# Designing a minibinder for UPF0235 protein GYA53_00815

Our target was the bacterial UPF0235 protein GYA53_00815.

Target sequence: MRLEIRSVMAGKVEERKHERQIITVRVQPKSRQQQLIQLSATEFKARLKAAPDRGQANAELLALLADYLGLPPSRLTIIQGKTARTKLIEIKNTATPEKTS

Starting minibinder: GPPPPTIYLLISFKKLRKIVEAFKKGRRIPRYEHLSPKALRLLKREYERLRANGEDRDDELYEIKIIPQ

This is the structural model for those sequences.
């Protein structure tokens, strides 16, 4: 048994978009039990208690992922599939501060 | 028999520290209960290496693969 580890944000001189992490989550709402399973480096399955209506399932998902990852919820954005069961979620890094031009 | 599957973790250093601290105290590790003691010892070793190298910012995100052999 061996372990491989890397920082998602390892390169100090690299562009912020190269440190971008996107994950796919398959969601089952209206579940009796909350569950999160990581299936691969970029794929998760989530069972949520909230109904899909009014964005409550989305809010529950983001809170669940933030707790799992150990990051603030503000690091997570649903970038695709807000009304679908398969969602793409961007994990924002703490990219080097830059001035807007 | 066939080897067990690769375990994938995507976690911050803060979460890694909490997992290792719970392991050292013999406490349950919610959401990570599928990690064997052998896997947890590997995580502890990497946690200590990261700290020693100054790679220990709480919000640093790590991709981890635990590969059976």
């Amino acid at each position: 048994m061996r372990l491989e580890i890397r920082s998602v944000m390892a390169g100090k001189v690299e562009e912020r978009k190269h440190e971008r992490q996107i994950i796919t989550v398959r969601v089952q709402p209206k579940s009796r039990q909350q569950q999160l399973i990581q299936l691969s480096a970029t794929e998760f399955k989530a069972r949520l208690k909230a109904a899909p209506d009014r964005g409550q399932a989305n809010a529950e998902l983001l809170a669940l992922l933030a707790d799992y990852l150990g990051l603030p919820p503000s690091r997570l954005t649903i970038i695709q599939g807000k009304t679908a069961r398969t969602k793409l979620i961007e994990i924002k890094n703490t990219a080097t501060p830059e001035k807007t031009s | 028999g066939p080897p067990p599957p690769t375990i994938y973790l995507l976690i911050s250093f803060k979460k890694l520290r909490k997992i290792v601290e719970a392991f050292k105290k013999g406490r349950r590790i919610p959401r990570y209960e599928h990690l064997s003691p052998k896997a947890l010892r590997l995580l502890k070793r990497e946690y200590e290496r990261l700290r020693a190298n100054g790679e220990d910012r709480d919000d640093e995100l790590y991709e981890i693969k635990i590969i059976p052999q």

Every structure and outcome here is a model's prediction, and none has been tested in an experiment.

## Round 1: Glu63Asn/Lys65Arg

Modelling Glu63Asn/Lys65Arg suggested unchanged binding to the target. Both positions lay on the binder's second strand, which paired with a target strand through backbone hydrogen bonds, and those bonds survived. Asn63 gave up a salt bridge to target Arg6 and leaned on target Val8 instead, while Arg65 gained a salt bridge to target Glu4. Perhaps one charge pair made up for the other. We stayed with the starting design.

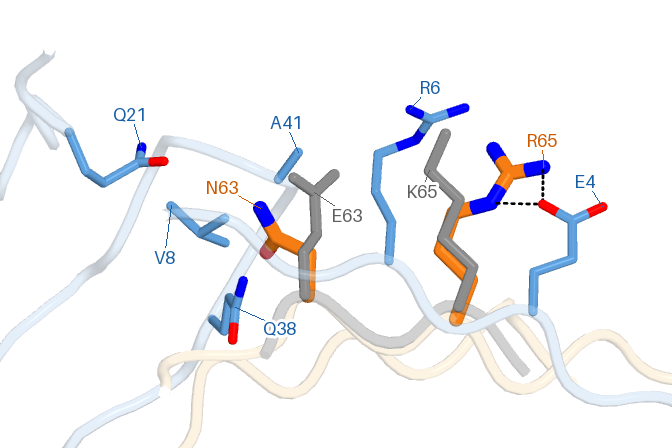
Glu63Asn/Lys65Arg near target Glu4, Arg6 and Val8, with old side chains in gray, new ones in orange and target residues in blue. Only one of the repeated predictions is pictured each time, with dashes for its possible hydrogen bonds; some don't hold up in repeat predictions, and the text doesn't count them.

## Round 2: Leu9Ala/Leu10Met

The predicted binding call for Leu9Ala/Leu10Met was a large loss. On the binder's first strand, position 9 hardly met the target as either residue. Met10 kept leucine's contacts with target Gln38 and Leu69 and also reached target Gln21 and Ile23. Elsewhere, binder Asp59 lost a hydrogen bond to target Arg75, and binder Lys65 gained a salt bridge. These shifts did not explain so large a drop, nor could we blame either mutation alone. Both were dropped.

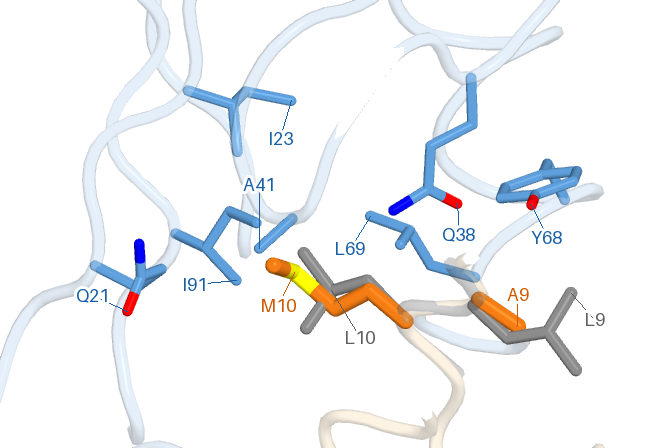
Leu9Ala/Leu10Met with target Gln21, Ile23, Gln38, Tyr68 and Leu69.

## Round 3: Leu61Gly

With Leu61Gly, predicted affinity fell sharply. Leu61, on the binder's second strand, had paired its backbone with target Val8 and nestled against the target's Val8, Leu71 and Ile91. With glycine, the binder could no longer be placed reliably on the target. Removing the side chain probably emptied a hydrophobic site and loosened the strand, so leucine stayed.

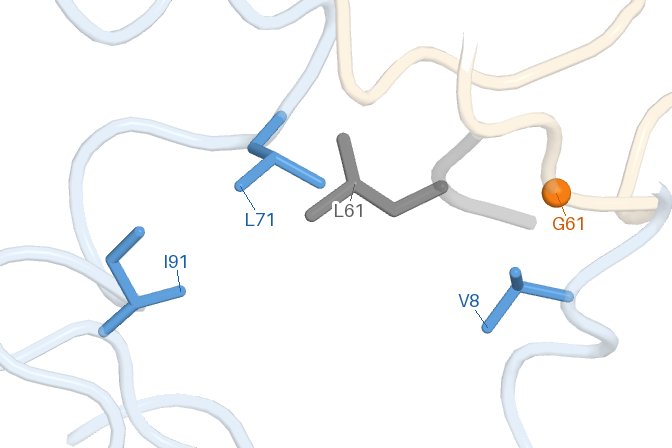
Leu61Gly beside target Val8, Leu71 and Ile91.

## Round 4: Leu42Ser

In the Leu42Ser variant, the modelled bond with the target was about as strong as in the best design so far. From the binder's second helix, Leu42 had covered target Met1, Arg2 and Leu3, whereas the small, polar serine reached only Leu3. The extra coverage apparently counted for little, but there was no gain to carry forward.

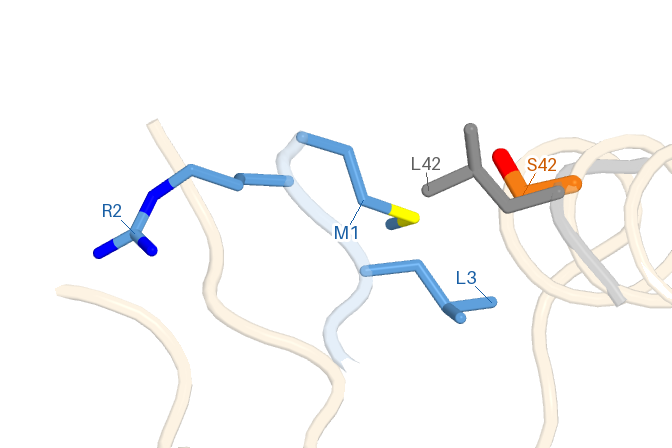
Leu42Ser next to target Met1, Arg2 and Leu3.

## Round 5: Leu10Gln

With Leu10Gln in place, the target was predicted to be held far more weakly. Glutamine kept the backbone hydrogen bond to target Gln38 and the contact with target Leu69, and even added a hydrogen bond to target Gln21. Why would that hurt? A polar amide may have been costly to bury beside Leu69. The earlier methionine variant had also fared badly, so leucine's branched shape may have mattered too. We kept Leu10.

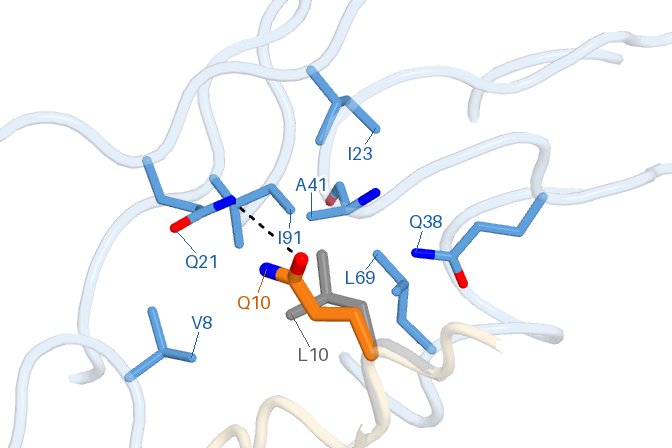
Leu10Gln among target Gln21, Ile23, Gln38 and Leu69.

## Round 6: Leu42Glu

Per the model, Leu42Glu probably did not alter affinity for the target. Like serine, glutamate touched only target Leu3, though binder Ala39 now met target Met1. This helix position had accepted both a small polar residue and a charged one, which suggested a forgiving edge of the interface. The starting design remained the best so far.

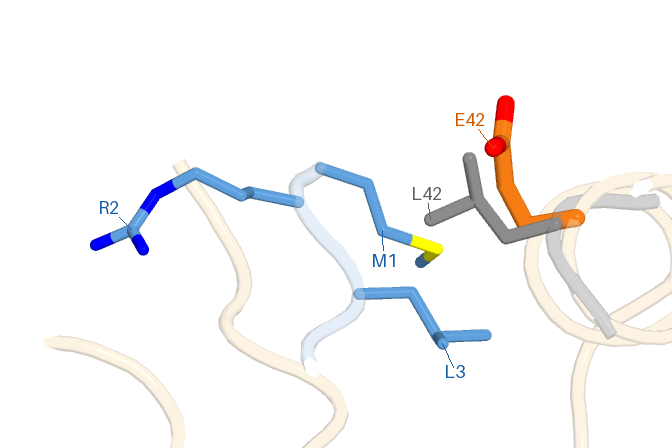
Leu42Glu alongside target Met1, Arg2 and Leu3.

## Round 7: Ile11Val/Lys14Glu

Modelling Ile11Val/Lys14Glu suggested better binding to the target. Before and after, position 11 on the binder's first strand only grazed target Tyr68 and Leu69, and position 14 on its first helix only grazed target Gly70. The new contact came elsewhere, between binder Arg31 and target Leu64, but that had also appeared in round 1 without benefit. So the contacts left the gain unexplained, and neither mutation could take the credit alone. Both were carried forward in the new best design so far.

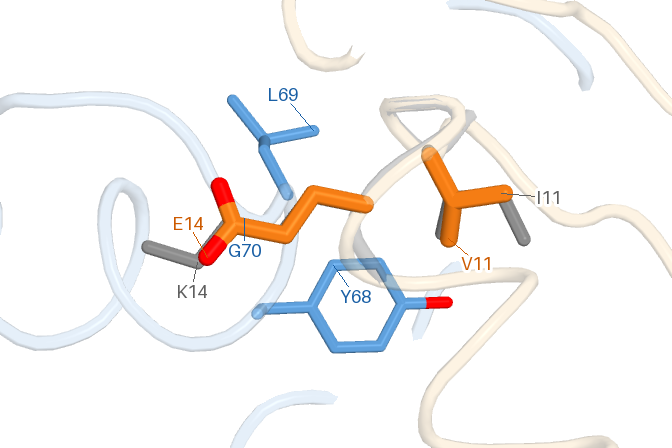
Ile11Val/Lys14Glu near target Tyr68, Leu69 and Gly70.

## Round 8: Leu9Phe

For Leu9Phe, the computed binding call was a large loss. Binder Leu9 had only brushed target Gln38 and Tyr68, and the bigger phenylalanine now rested against Tyr68. An added aromatic contact might sound attractive, but the ring may have crowded the binder's own core or shifted its first strand. The contacts alone did not account for the drop, and leucine stayed.

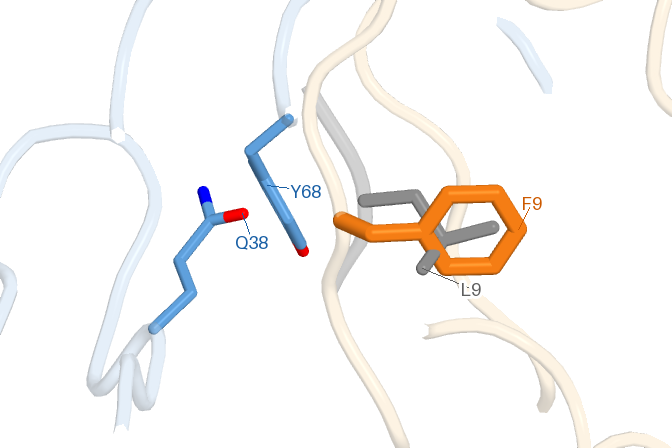
Leu9Phe with target Gln38 and Tyr68.

## Round 9: Lys65Leu

With Lys65Leu, affinity for the target was expected to decrease. The backbone pairing between the binder's second strand and target Glu4 remained, but the positive charge near that glutamate was gone. Lysine had no salt bridge there in the best design so far, although it had formed one in round 2, as arginine had in round 1. A general attraction between the charges was thus a plausible reason for the loss, and we kept lysine.

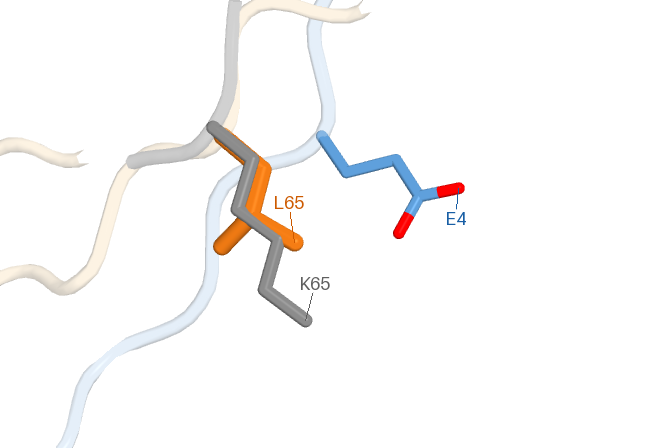
Lys65Leu opposite target Glu4.

## Round 10: Pro68Phe

The Pro68Phe variant was predicted to bind about as strongly as the best design so far. In the binder's tail, proline had scarcely reached target Met1, while phenylalanine lay against it. Chain ends are often mobile, which may be why this hydrophobic contact added so little. The mutation was not kept.

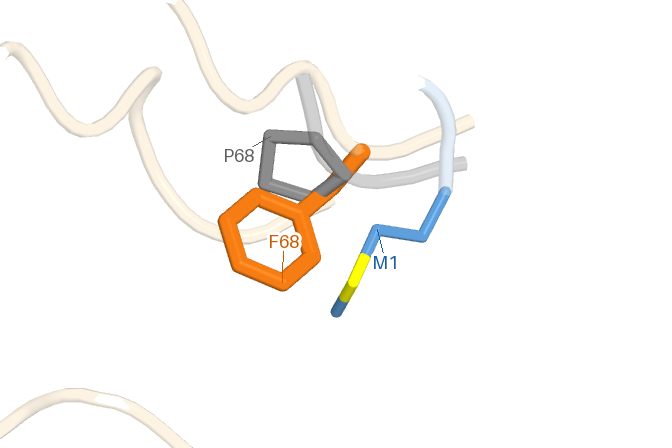
Pro68Phe beside target Met1.

## Round 11: Glu60Gln

With Glu60Gln, the target was expected to be held about equally tightly. Glu60, in the loop leading into the binder's second strand, had hydrogen-bonded to target Ser7 and leaned on Ser7 and Ala10. Glutamine lost that packing but preserved the hydrogen bond, so the negative charge seemed dispensable. With nothing gained, glutamate stayed.

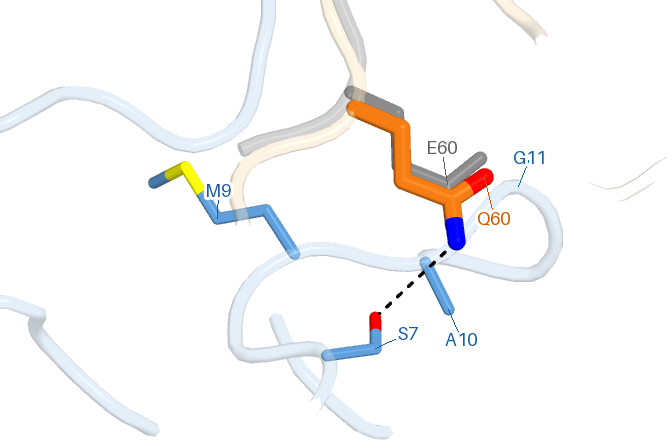
Glu60Gln near target Ser7 and Ala10.

## Round 12: Arg31Gly

According to the model, Arg31Gly probably lowered affinity for the target. From a binder loop, Arg31 had formed a salt bridge with target Asp67, hydrogen-bonded to target Gln34 and laid its long side chain against target Leu64. Glycine lost all of this and just skimmed target Tyr68. We could not yet tell whether charge, bulk or added loop flexibility mattered most. Arginine was retained.

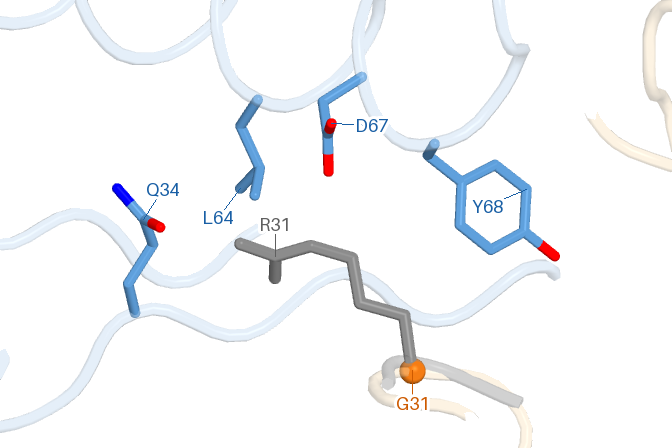
Arg31Gly with target Gln34, Leu64, Asp67 and Tyr68.

## Round 13: Leu9Phe/Glu60Gly

Modelling Leu9Phe/Glu60Gly suggested much poorer binding to the target. This time Phe9, like leucine, made only glancing contact with target Gln38 and Tyr68. Gly60 lost the hydrogen bond to target Ser7, while binder Leu61 gained a backbone bond to target Met9. Leu9Phe alone had already produced a large predicted loss, so we learned little about glycine at position 60. Neither mutation was kept.

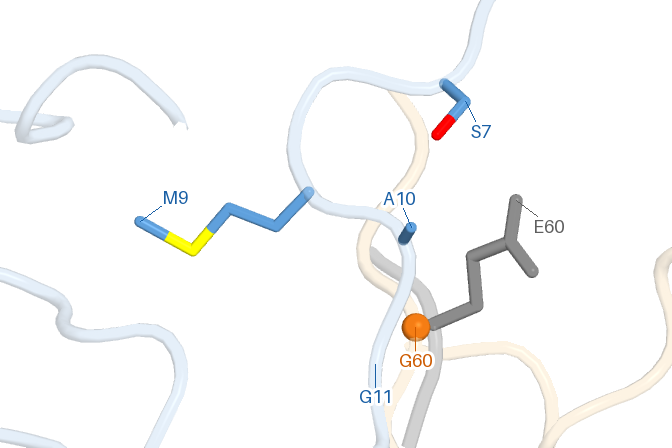
Glu60Gly near target Ser7, Met9 and Ala10.

## Round 14: Leu61Phe

The model's binding call for Leu61Phe was a large loss. In the best design so far, binder Leu61 fitted among the target's Val8, Met9, Leu71 and Ile91. Phenylalanine was hydrophobic too, yet, as with glycine, no dependable bound arrangement emerged. Taken together, the two mutations suggested a snug site that needed filling but had no room for a rigid ring. Leucine stayed.

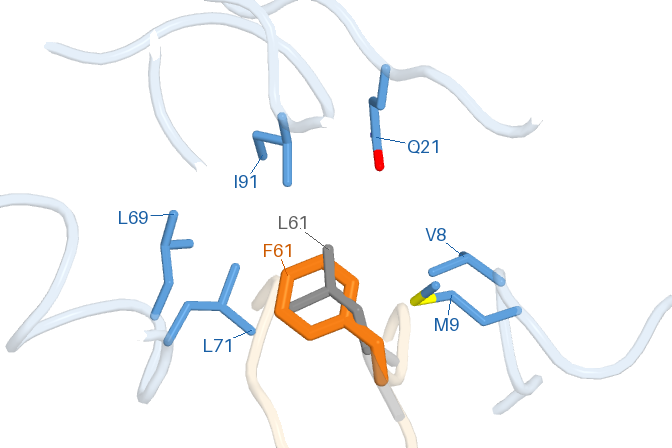
Leu61Phe among target Val8, Met9, Leu71 and Ile91.

## Round 15: Tyr8Thr

With Tyr8Thr, computed affinity for the target decreased. On the binder's first strand, Tyr8 had stretched across target Gln38, Ser40 and Ala41, and the shorter threonine no longer reached Gln38. Farther off, binder Ile66 lost touch with target Leu3, and binder Glu60 gained a hydrogen bond to the backbone of target Ala10. The broad ring probably covered this surface better, and we kept it.

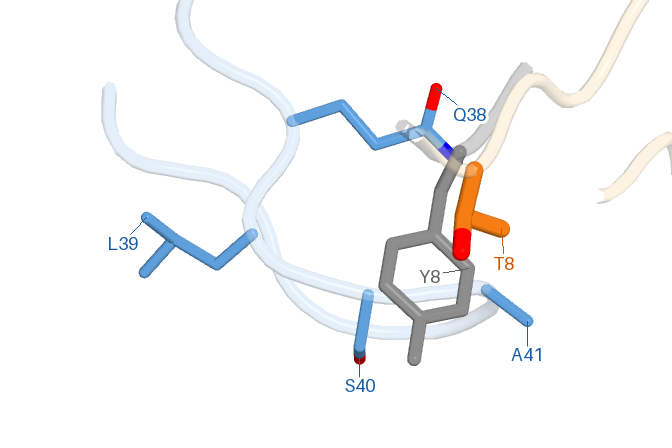
Tyr8Thr against target Gln38, Ser40 and Ala41.

## Round 16: Glu46Arg

In the Glu46Arg variant, the predicted bond with the target roughly matched that of the best design so far. From the binder's second helix, both residues lay against target Leu3 and Ile5, and arginine added a hydrogen bond to the backbone of Leu3. Since reversing the charge made little difference, the carbon stretch of either side chain probably did the useful work. We left glutamate in place.

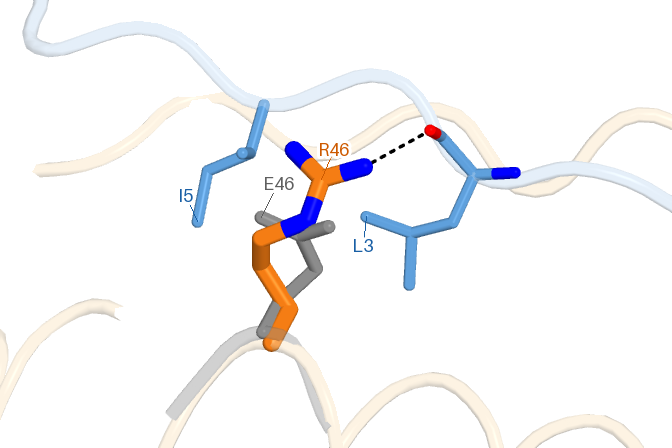
Glu46Arg over target Leu3 and Ile5.

## Round 17: Arg31Ile

With Arg31Ile, the model expected the target to be held more weakly. Isoleucine settled against target Tyr68 but gave up arginine's contacts with target Gln34, Leu64 and Asp67. Glycine had lost the same partners, and restoring some hydrophobic bulk did not repair the damage. That pointed to arginine's reach and its charge pairing with Asp67, so Arg31 stayed.

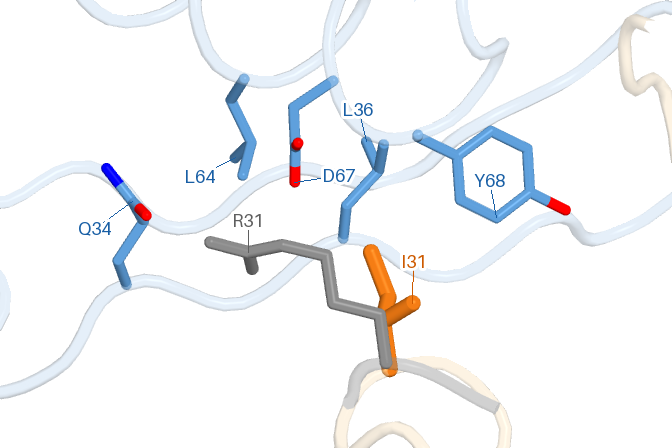
Arg31Ile near target Gln34, Leu64, Asp67 and Tyr68.

## Round 18: Tyr32Phe

Per the model, Tyr32Phe probably boosted affinity for the target. In the binder's loop, Tyr32 had rested on target Tyr68 and hydrogen-bonded to its backbone. Phenylalanine gave up that bond but kept the ring contact, and binder Lys15 now met Tyr68 as well. The hydroxyl may have cost more to strip of water than its bond repaid, or it may have held the ring awkwardly. Phe32 joined Val11 and Glu14 in the new best design so far.

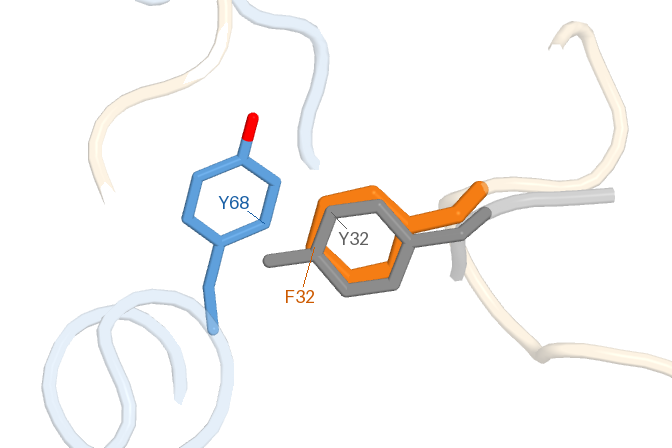
Tyr32Phe against target Tyr68.

## Round 19: Leu9Phe/Tyr62Phe

Modelling Leu9Phe/Tyr62Phe suggested far poorer binding to the target. Phe9 again only skirted target Gln38 and Tyr68. On the binder's second strand, Phe62 kept tyrosine's contacts with target Ile5 and Ser7 but lost the one with target Arg6. Every variant carrying Leu9Phe had suffered a large predicted loss, so that mutation was the likelier cause, and the effect of Tyr62Phe remained unknown. Both were dropped.

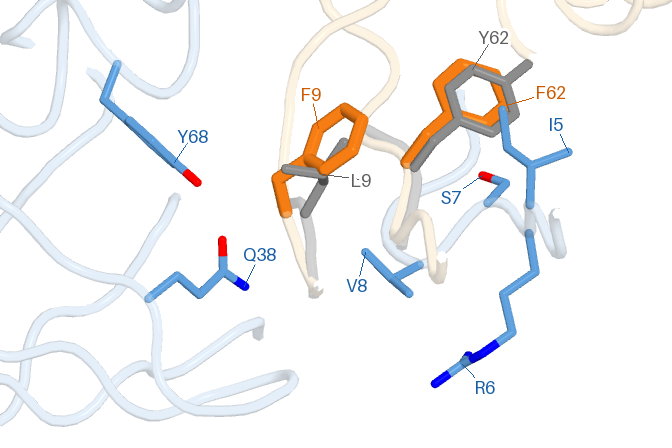
Leu9Phe/Tyr62Phe with target Ile5, Arg6, Ser7, Gln38 and Tyr68.

## What this target wants from a binder

The best design overall came from round 18 and carried Ile11Val/Lys14Glu/Tyr32Phe. It was predicted to bind far better than the starting design, with a confidently modelled interface.

Final minibinder: GPPPPTIYLLVSFEKLRKIVEAFKKGRRIPRFEHLSPKALRLLKREYERLRANGEDRDDELYEIKIIPQ

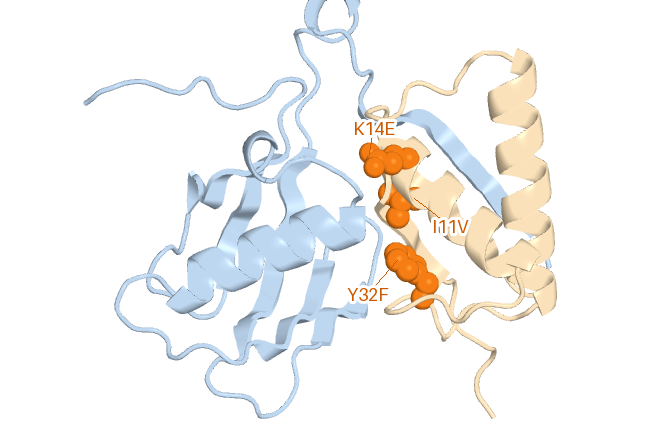
The final complex, with the target in pale blue, the binder in pale orange and side chains that differ from the start as orange spheres.

The predictions favored a binder whose second strand paired, through the backbones of residues 61, 63, 65 and 67, with target Val8, Arg6, Glu4 and Arg2. Along that strand, they called for leucine at 61 to fill the hydrophobic site by target Val8 and Ile91, and preferred a positive side chain at 65, opposite target Glu4.

On the binder's first strand, they favored a broad ring at 8, over target Gln38, Ser40 and Ala41, and leucine at both 9 and 10, the latter against target Leu69. Binder Ser12 and Lys15 hydrogen-bonded to the target's backbone nearby, though neither was varied. In the binder's loop, the preferred residues were arginine at 31, paired with target Asp67, and phenylalanine at 32, against target Tyr68. Val11 and Glu14 were favored as a pair, for reasons the contacts did not reveal.

Binder positions 42, 46 and 68 tolerated the replacements tried, and 60 accepted glutamine. The predictions argued against glycine or phenylalanine at 61, phenylalanine at 9, glutamine at 10, threonine at 8, leucine at 65, and glycine or isoleucine at 31. They also cautioned against judging a mutation by its new contacts, since an added hydrogen bond accompanied a large predicted loss at position 10, while removing one accompanied a predicted gain at 32.